Engineer: What surface of the target does this antibody Fv cover?

Analyst: Mainly a helical face, rich in small nonpolar side chains, and the loop that follows it. The target is a winged helix-turn-helix domain-containing protein from Betaproteobacteria. Every structure here is computed, and each verdict on binding is a prediction from the modeled interface, not a measurement.

Engineer: The target sequence is: MPVEMPVETRVKTPEKILAALMARPDLTLAGLASSIGKSLSAVERATARLVREEKLRFVGPKKGGHWEVLE

The starting design, numbered sequentially along each chain, is: VH: QVQLQESGPGLVKPSQTLSLSCTVSGGSVSLTRYLWSWIRQYPGKGLEWIGYIVGYFYREYNPSLKSRITISQHTSENQFSLKLNSVTVADTAVYYCARSSKRFPPSGIFGIWGQGTMVTVSS VL: QSVLTQPPSASGSPGQSVTISCTGTSSFDLGGKYVSWYQHHPGKAPKLIISEDNKRPSGVPDRFSGSKSGNTASLTVSGLQAEDEAEYYCSSVGSGGEPVFGGGTKLTVL

Predicted starting complex, target first:
């Protein structure tokens, strides 16, 4: 039997992003990357995809705005 | 509509682990757009946030309690749970589960609460 | 010991207005944060009555209103009714995003 990895290591990057932004909606992309242990470029691609899929929205100015997790 | 219901033992002895469940009905505990939270109220006193879970993996805990807390999601039962280790009489409280969200400017909003379950820690 | 200070009690007669304050301590800046208010009748689930300083969720009577100025948020209950007798808690978040609650105010309707 393969060694069971911790639950957190099985979570895909988009799911980590949604969870972290639900808890901390004012994270910058750099802060989000640090928070979930991913590269900035991975976070940038995944957030762009989530926005295109209407699962995530950025509200307000680039400085001082925040994220909304959508239904 | 979404409803929350706490369950667990009403009496726990000192040094034991308090274990509570919150059953979610009318919605799914696995939704990642909500924080699934635990709050408690001391007898005759105010409310204290214990912690929350988002999805099944992202947790934040009250710093004063975090060494003793585990909050977990149980998707097959549509529940989330609280374990609080090494309880003392000071942990006697009504325990609430709640569904919450964050807003900006910074705020926590606890939109839906369970009715609460009284837990007494006594020999 | 909350960083949000509320008076322990408040009272008013039916039909009057009562305002309950919620002030950040010297170490807690409430000005850049939203405040929410909860009504709690003992033995029942707490109920959100004000979010985002002054927004009333659906189903909350318009006699409940909220405001914030400087480091103090206020809940006003106008046209007091017997069922308004309850505990009222303000809430916001600390610098780490952790939820905090005020100490609570027991409102008595005389």
């Amino acid at each position: 039997m393969p060694v069971e990895m911790p639950v957190e290591t099985r979570v895909k990057t988009p799911e980590k992003i949604l969870a972290a932004l639900m808890a901390r909606p004012d994270l910058t992309l750099a802060g989000l990357a640090s928070s979930i242990g991913k590269s900035l470029s991975a976070v940038e691609r995944a957030t762009a995809r989530l926005v295109r899929e209407e699962k995530l929205r950025f509200v307000g100015p680039k400085k001082g705005g925040h994220w909304e997790v959508l239904e | 509509q979404v409803q929350l219901q706490e369950s667990g033992p009403g009496l726990v002895k000192p040094s034991q682990t308090l274990s509570l469940s919150c059953t979610v009905s009318g919605g799914s505990v696995s939704l990642t757009r909500y924080l699934w939270s635990w709050i408690r109220q001391y007898p005759g006193k105010g409310l204290e946030w214990i912690g929350y879970i988002v999805g099944y993996f992202y947790r934040e805990y009250n710093p004063s309690l975090k060494s003793r807390i585990t909050i977990s999601q149980h998707t097959s039962e549509n529940q989330f749970s609280l374990k609080l280790n090494s309880v003392t009489v000071a942990d006697t409280a009504v325990y609430y589960c709640a569904r919450s969200s964050k807003r900006f400017p910074p705020s926590g909003i606890f939109g839906i609460w369970g009715q609460g379950t009284m837990v007494t820690v006594s020999s | 010991q909350s960083v949000l200070t509320q008076p322990p009690s408040a009272s008013g007669s039916p039909g009057q207005s009562v305002t309950i304050s919620c002030t950040g301590t010297s170490s807690f800046d409430l000005g850049g944060k939203y405040v929410s208010w909860y009504q709690h009748h003992p033995g029942k689930a707490p109920k959100l009555i004000i979010s985002e300083d002054n927004k009333r969720p659906s189903g909350v009577p318009d006699r409940f209103s909220g405001s914030k100025s400087g480091n103090t948020a206020s809940l006003t209950v106008s046209g007091l009714q017997a069922e308004d007798e309850a505990e009222y808690y303000c809430s916001s978040v600390g610098s780490g995003g952790e939820p905090v609650f005020g100490g609570g105010t027991k409102l008595t309707v005389l």

What does heavy-chain p.Tyr58Asp do?

Analyst: This CDR-H2 tyrosine lies across target Ala19, Ala20 and Ala23. The variant scores below the starting design, which remains the incumbent. No reliable pose emerges, but a short, charged side chain is probably a poor cover for three methyl groups.

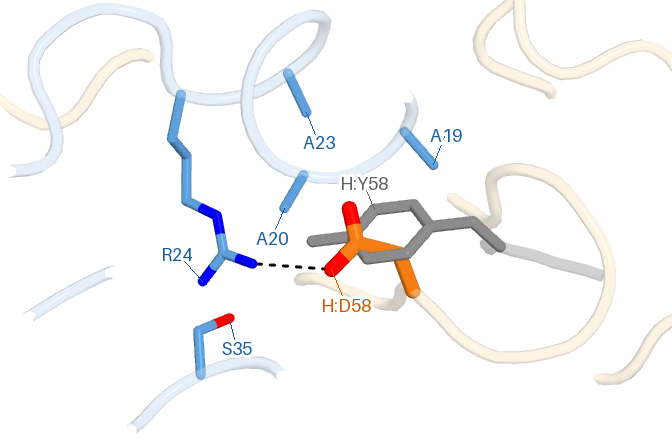
Heavy-chain p.Tyr58Asp near target Ala19, Ala20 and Ala23, with the old side chain gray, the new one orange and the target's residues blue. Here and below, any dashes link polar atoms that lie close in one sampled model; only those that persist from model to model count as bonds in the text.

Engineer: What about heavy-chain p.Tyr56Ser + p.Tyr58Ser + p.Glu60Gly?

Analyst: Tyr56 touches target Val7 and Val11, Tyr58 covers the alanines, and Glu60 forms a salt bridge with target Arg24. Predicted affinity decreases, so the incumbent stays. The docking is uncertain. Removing two rings and a charge pair could each hurt, and this step cannot separate them.

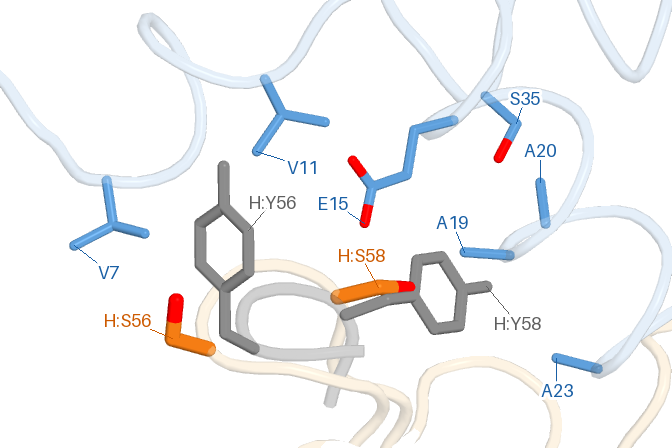
Heavy-chain p.Tyr58Ser + p.Tyr56Ser near target Val7, Val11, Ala19, Ala20 and Ala23.

Engineer: And heavy-chain p.Val54Thr + p.Tyr58Arg + p.Lys102Arg?

Analyst: Besides Tyr58, this replaces Val54, which rests against target Ala19 and Met22, and CDR-H3 Lys102, which hydrogen-bonds to the backbone of target Ala23. The result is expected to be a weaker binder and is dropped. Its placement is unreliable, though added polarity over a nonpolar patch is a plausible cost.

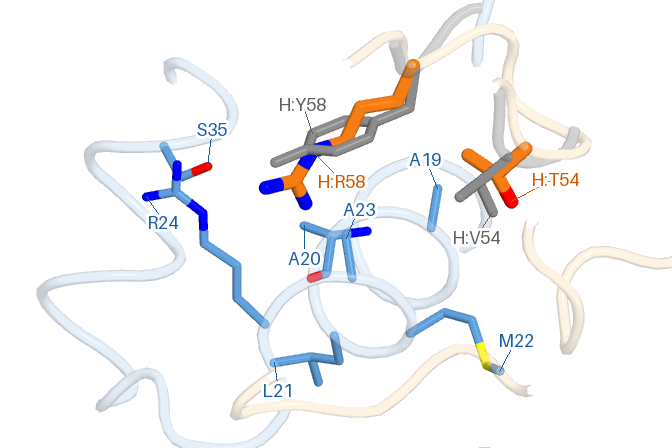
Heavy-chain p.Tyr58Arg + p.Val54Thr, laid onto the earlier design's pose, near target Ala19, Ala20, Met22 and Ala23.

Engineer: How does heavy-chain p.Tyr52Asp fare?

Analyst: Tyr52, in CDR-H2, contacts only target Ala23. Predicted affinity is about unchanged, and the incumbent stands. Asp52 makes no lasting contact, which suggests that the ring contributes little.

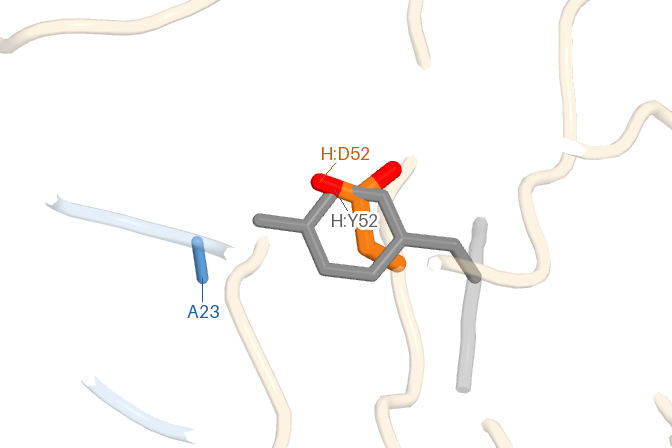
Heavy-chain p.Tyr52Asp beside target Ala23.

Engineer: What happens with heavy-chain p.Arg33Lys?

Analyst: Arg33, in CDR-H1, only grazes target Met22 and Glu71. The variant scores above the incumbent and replaces it. Lys33 settles against Met22, while heavy-chain Phe57 trades target Glu8 for Ile36. Lysine keeps the positive charge with a slimmer tip, which may fit this spot more easily.

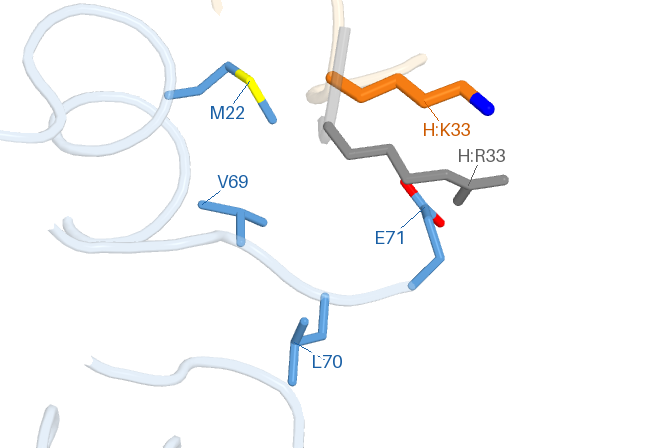
Heavy-chain p.Arg33Lys near target Met22, Val69 and Glu71.

Engineer: With Lys33 in place, what about heavy-chain p.Thr32Leu + p.Tyr52Ser + p.Tyr58Asn?

Analyst: Thr32 brushes target Met22, Tyr52 meets target Ala23, and Tyr58 covers Ala20 and Ala23. Predicted affinity decreases, and the changes are discarded. There is no dependable pose to inspect. Losing the ring at 58 is a suspect, as in earlier steps, but it is not isolated here.

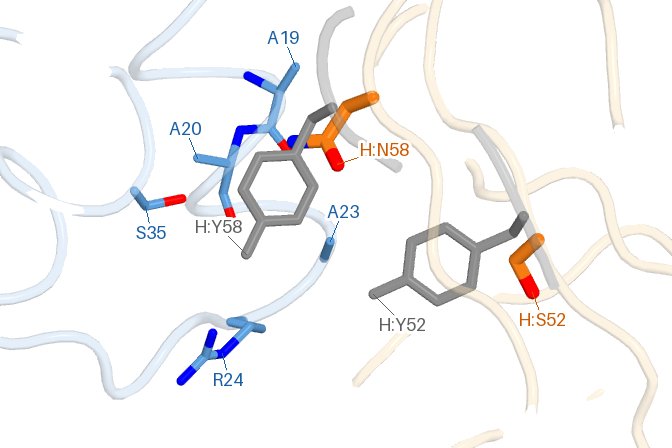
Heavy-chain p.Tyr58Asn + p.Tyr52Ser near target Ala19, Ala20 and Ala23.

Engineer: What does heavy-chain p.Phe104Asn do?

Analyst: This CDR-H3 ring sits against target Asp26 and His66. The variant is expected to be a weaker binder, so Phe104 stays. Asn104 holds no contact and the binder repositions: heavy-chain Tyr58 gains a hydrogen bond to target Ser35, but Lys102 loses its packing against target Ala23. The ring probably steadies this edge of the interface.

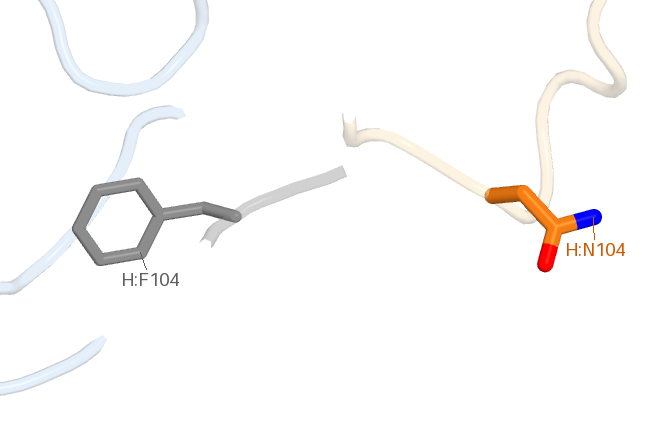
Heavy-chain p.Phe104Asn, with the old binder laid onto the new pose and no target residue near enough to draw.

Engineer: And heavy-chain p.Tyr56Phe + p.Tyr58Trp + light-chain p.Gly97His?

Analyst: Tyr56 now touches target Glu8, Tyr58 covers target Ala20 and Ala23, and CDR-L3 Gly97 just reaches target Arg24. Predicted affinity increases greatly, and all three changes enter the incumbent. Phe56 meets target Val7, Trp58 keeps both alanines and adds Arg24 and Ser35, and His97 hydrogen-bonds to target Asp26. Heavy-chain Lys102 no longer presses against Ala23. Broader nonpolar coverage is a likely benefit, though no single change can take the credit.

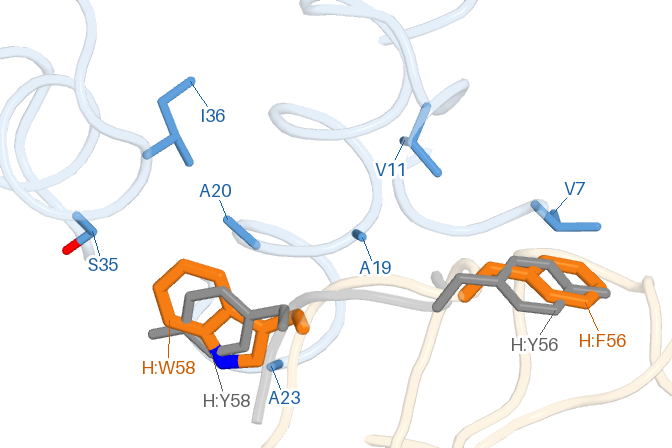
Heavy-chain p.Tyr58Trp + p.Tyr56Phe near target Val7, Ala20, Ala23 and Ser35.

Engineer: What about heavy-chain p.Leu35Trp?

Analyst: Leu35, in CDR-H1, leans on target Met22. The variant scores below the incumbent and is set aside. Trp35 touches both Met22 and Ala23, and the backbone of light-chain Gly96 gains a hydrogen bond to target Arg24. These added contacts do not explain the decline.

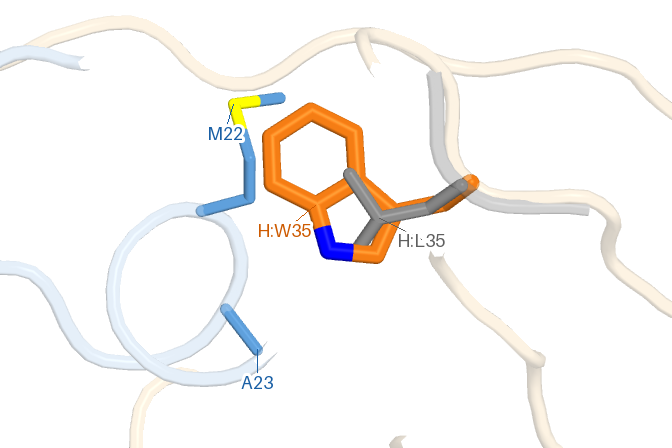
Heavy-chain p.Leu35Trp beside target Met22 and Ala23.

Engineer: How does light-chain p.His97Thr compare?

Analyst: His97 supplies the hydrogen bond to target Asp26. The variant scores about level with the incumbent, which keeps its histidine. Thr97 only skims target Arg24, so that bond appears dispensable. This hints that the earlier large gain owes more to the heavy-chain rings.

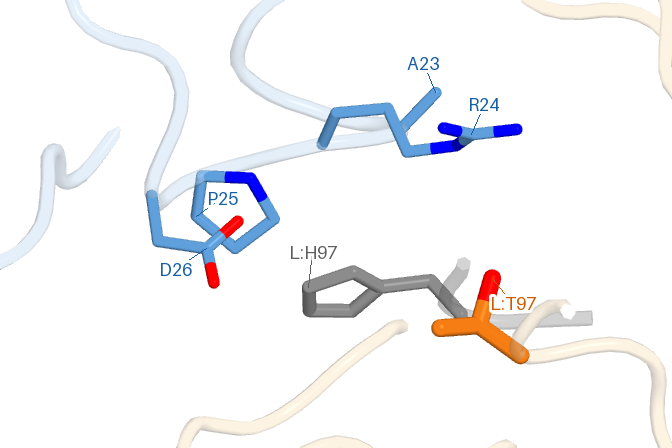
Light-chain p.His97Thr near target Arg24, Pro25 and Asp26.

Engineer: What of heavy-chain p.Leu35Asn + p.Tyr52Leu + p.Phe104Leu?

Analyst: Leu35 contacts target Met22, Tyr52 target Ala23, and Phe104 target Pro25 and His66. This is expected to be a much weaker binder, and nothing carries forward. Asn35 hydrogen-bonds to the Met22 backbone, Leu52 scarcely reaches Ala23, and Leu104 loses hold of the target. The binder moves, gaining contacts with target Val11, Glu15 and Glu71, while heavy-chain Trp58 leaves Ala23. That resembles the earlier loss of the ring at 104, although the other changes may contribute.

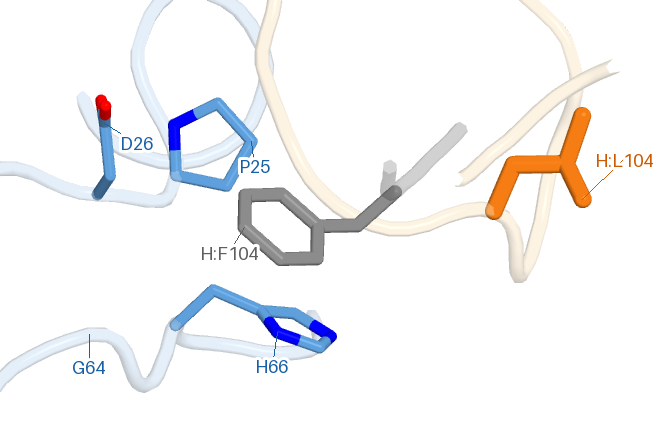
Heavy-chain p.Phe104Leu near target Pro25, Asp26 and His66.

Engineer: And heavy-chain p.Thr32Ile?

Analyst: Thr32, in CDR-H1, has no persistent target contact in the incumbent. Predicted affinity increases, and Ile32 is carried forward. It nestles against target Leu18, Ala19 and Val69. Swapping a hydroxyl for an ethyl group probably lets it fill a hydrophobic patch between helix and strand.

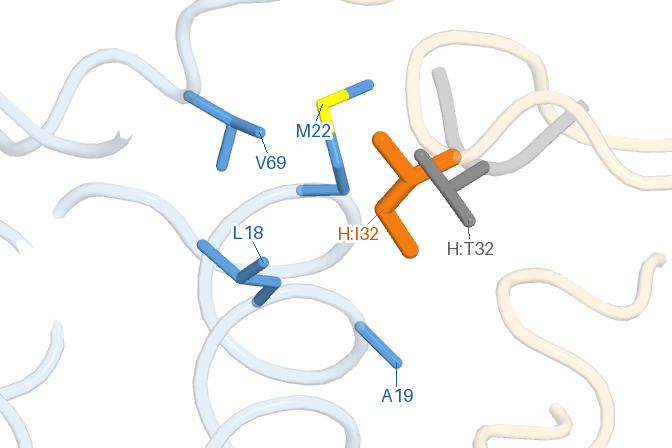
Heavy-chain p.Thr32Ile near target Leu18, Ala19 and Val69.

Engineer: What does heavy-chain p.Lys33Leu do?

Analyst: In the current incumbent, Lys33 forms a salt bridge with target Glu71. The variant scores far below it, so lysine stays. The binder changes position, and Leu33 takes up target Leu18, Ala19 and Met22, while heavy-chain Ile32 loses all three of its partners. Leucine cannot pair with glutamate, and it seems to compete for its neighbor's patch.

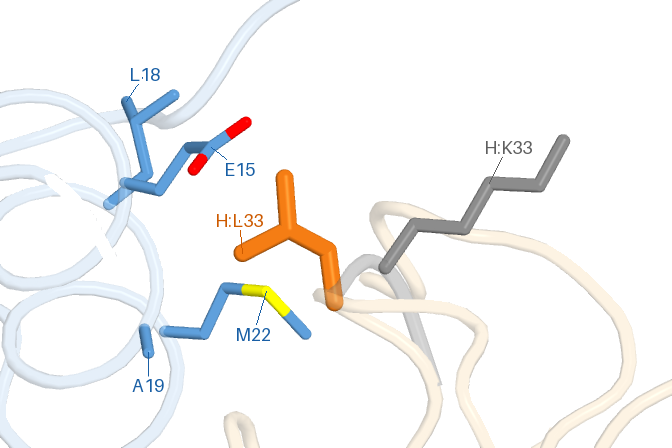
Heavy-chain p.Lys33Leu, with the old binder laid onto the new pose, near target Leu18, Ala19 and Met22.

Engineer: What about heavy-chain p.Leu31Ile + p.Lys33Leu + p.Ile109Ala?

Analyst: Of these, only Lys33 consistently touches the target, at Glu71. Predicted affinity decreases, leaving the incumbent in place. Ile31 and Ala109 make no lasting contact, and Leu33 lies against target Val69 and Glu71 without a salt bridge. Heavy-chain Ile32 gives up target Ala19 and Val69 for Glu15, and Phe57 loses target Val11. New contacts from heavy-chain Leu35 and Pro105 to target Met22 apparently do not compensate.

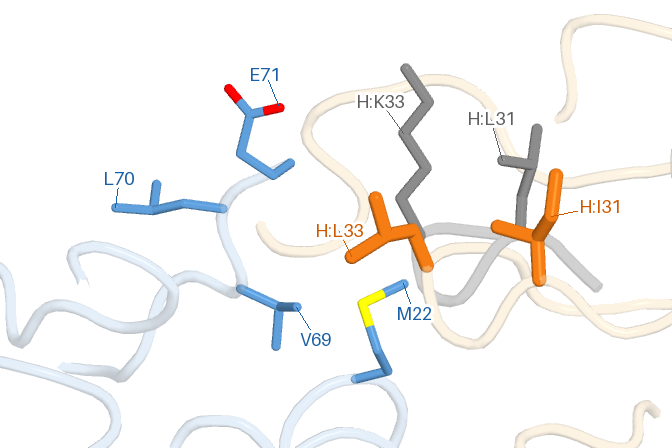
Heavy-chain p.Lys33Leu + p.Leu31Ile near target Met22, Val69 and Glu71.

Engineer: And heavy-chain p.Lys33Leu + p.Pro105Ile + p.Pro106Tyr?

Analyst: Lys33 pairs with target Glu71, while neither CDR-H3 proline maintains a target contact. The variant is expected to be a far weaker binder and is not kept. In an altered pose, Leu33 touches target Met22, Ile105 target Pro25, and Tyr106 hydrogen-bonds to target His66. Heavy-chain Ile32 loses its whole patch. Every Leu33 variant lacks the salt bridge and disturbs Ile32, a likely shared cause, though removing the prolines may also loosen the loop.

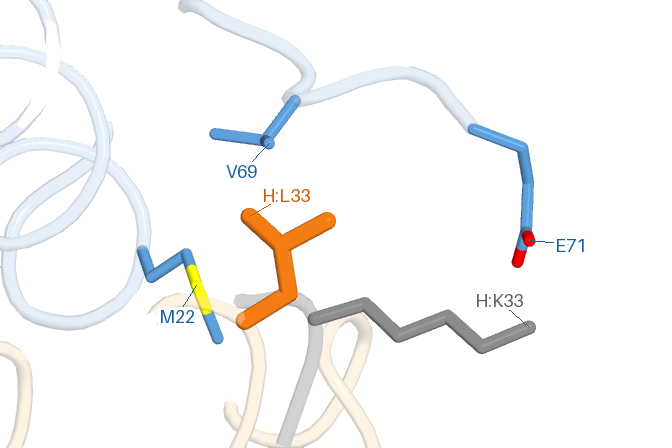
Heavy-chain p.Lys33Leu near target Met22, Val69 and Glu71.

Engineer: How does heavy-chain p.Glu60Asp fare?

Analyst: Glu60, in CDR-H2, makes the salt bridge to target Arg24. Predicted affinity holds roughly steady, and the incumbent retains glutamate. Asp60 forms the same bridge, presumably because the flexible arginine can reach a shorter acid.

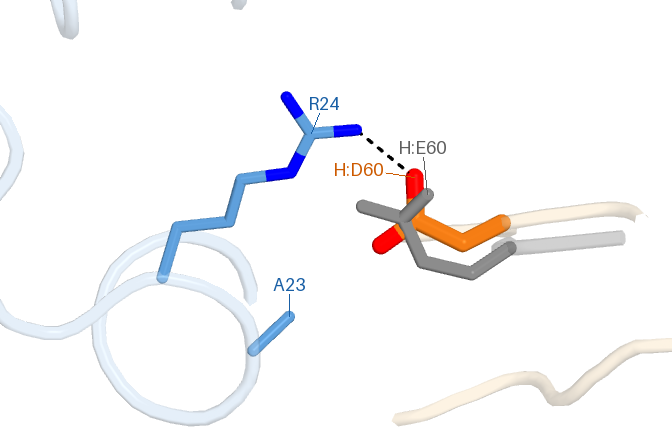
Heavy-chain p.Glu60Asp near target Ala23 and Arg24.

Engineer: What happens with heavy-chain p.Val54Met + p.Gly55Ile + p.Phe57Gln?

Analyst: Val54 meets target Ala19 and Met22, Gly55 lightly touches Val11 and Ala19, and Phe57 spans target Val11, Lys16, Ala19 and Ile36. The variant scores well below the incumbent and is dropped. Met54 keeps valine's partners, Ile55 makes only glancing contacts, and Gln57 touches just target Glu8. The binder reorients, pulling heavy-chain Ile32 off its patch and onto target Met22. Losing the ring, or adding bulk at the glycine, could be responsible.

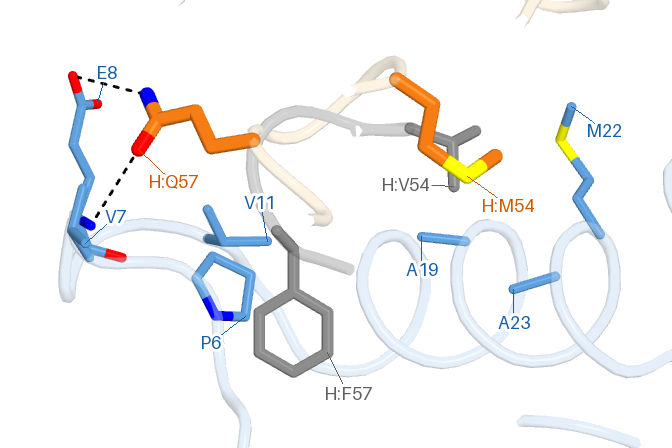
Heavy-chain p.Phe57Gln + p.Val54Met near target Glu8, Val11, Ala19 and Met22.

Engineer: Which design comes out best overall?

Analyst: The one with heavy-chain p.Thr32Ile + p.Arg33Lys + p.Tyr56Phe + p.Tyr58Trp + light-chain p.Gly97His. It is expected to be a much stronger binder than the start, and its interface is modeled with confidence.

Its sequence is: VH: QVQLQESGPGLVKPSQTLSLSCTVSGGSVSLIKYLWSWIRQYPGKGLEWIGYIVGFFWREYNPSLKSRITISQHTSENQFSLKLNSVTVADTAVYYCARSSKRFPPSGIFGIWGQGTMVTVSS VL: QSVLTQPPSASGSPGQSVTISCTGTSSFDLGGKYVSWYQHHPGKAPKLIISEDNKRPSGVPDRFSGSKSGNTASLTVSGLQAEDEAEYYCSSVGSGHEPVFGGGTKLTVL

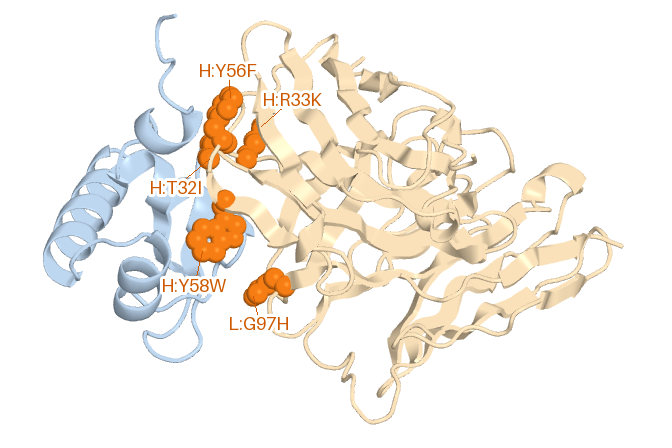
The whole final complex, with the target pale blue, the binder pale orange and the side chains that differ from the start as orange spheres.

Engineer: So what does this target want from a binder?

Analyst: The predictions favor nonpolar coverage of its helical face, led by CDR-H2. That means a large aromatic at heavy-chain 58 over target Ala19, Ala20 and Ala23, with heavy-chain Phe56, Phe57 and Val54 alongside, although evidence for those three comes only from combined changes. They also favor heavy-chain Ile32 against target Leu18, Ala19 and Val69, and a ring at heavy-chain 104 beside target His66.

Around this core, the models prefer lysine at heavy-chain 33 facing target Glu71. Either acid at heavy-chain 60 pairs with target Arg24, and heavy-chain Arg59 and Lys102 retain their bonds to target Glu8 and the Ala23 backbone. Heavy-chain 52 and light-chain 97 appear tolerant.

On the heavy chain, the predictions argue against small or charged residues at 58, leucine at 33, tryptophan at 35 and removing the ring at 104. They give little reward for new contacts that come at the cost of dislodging Ile32.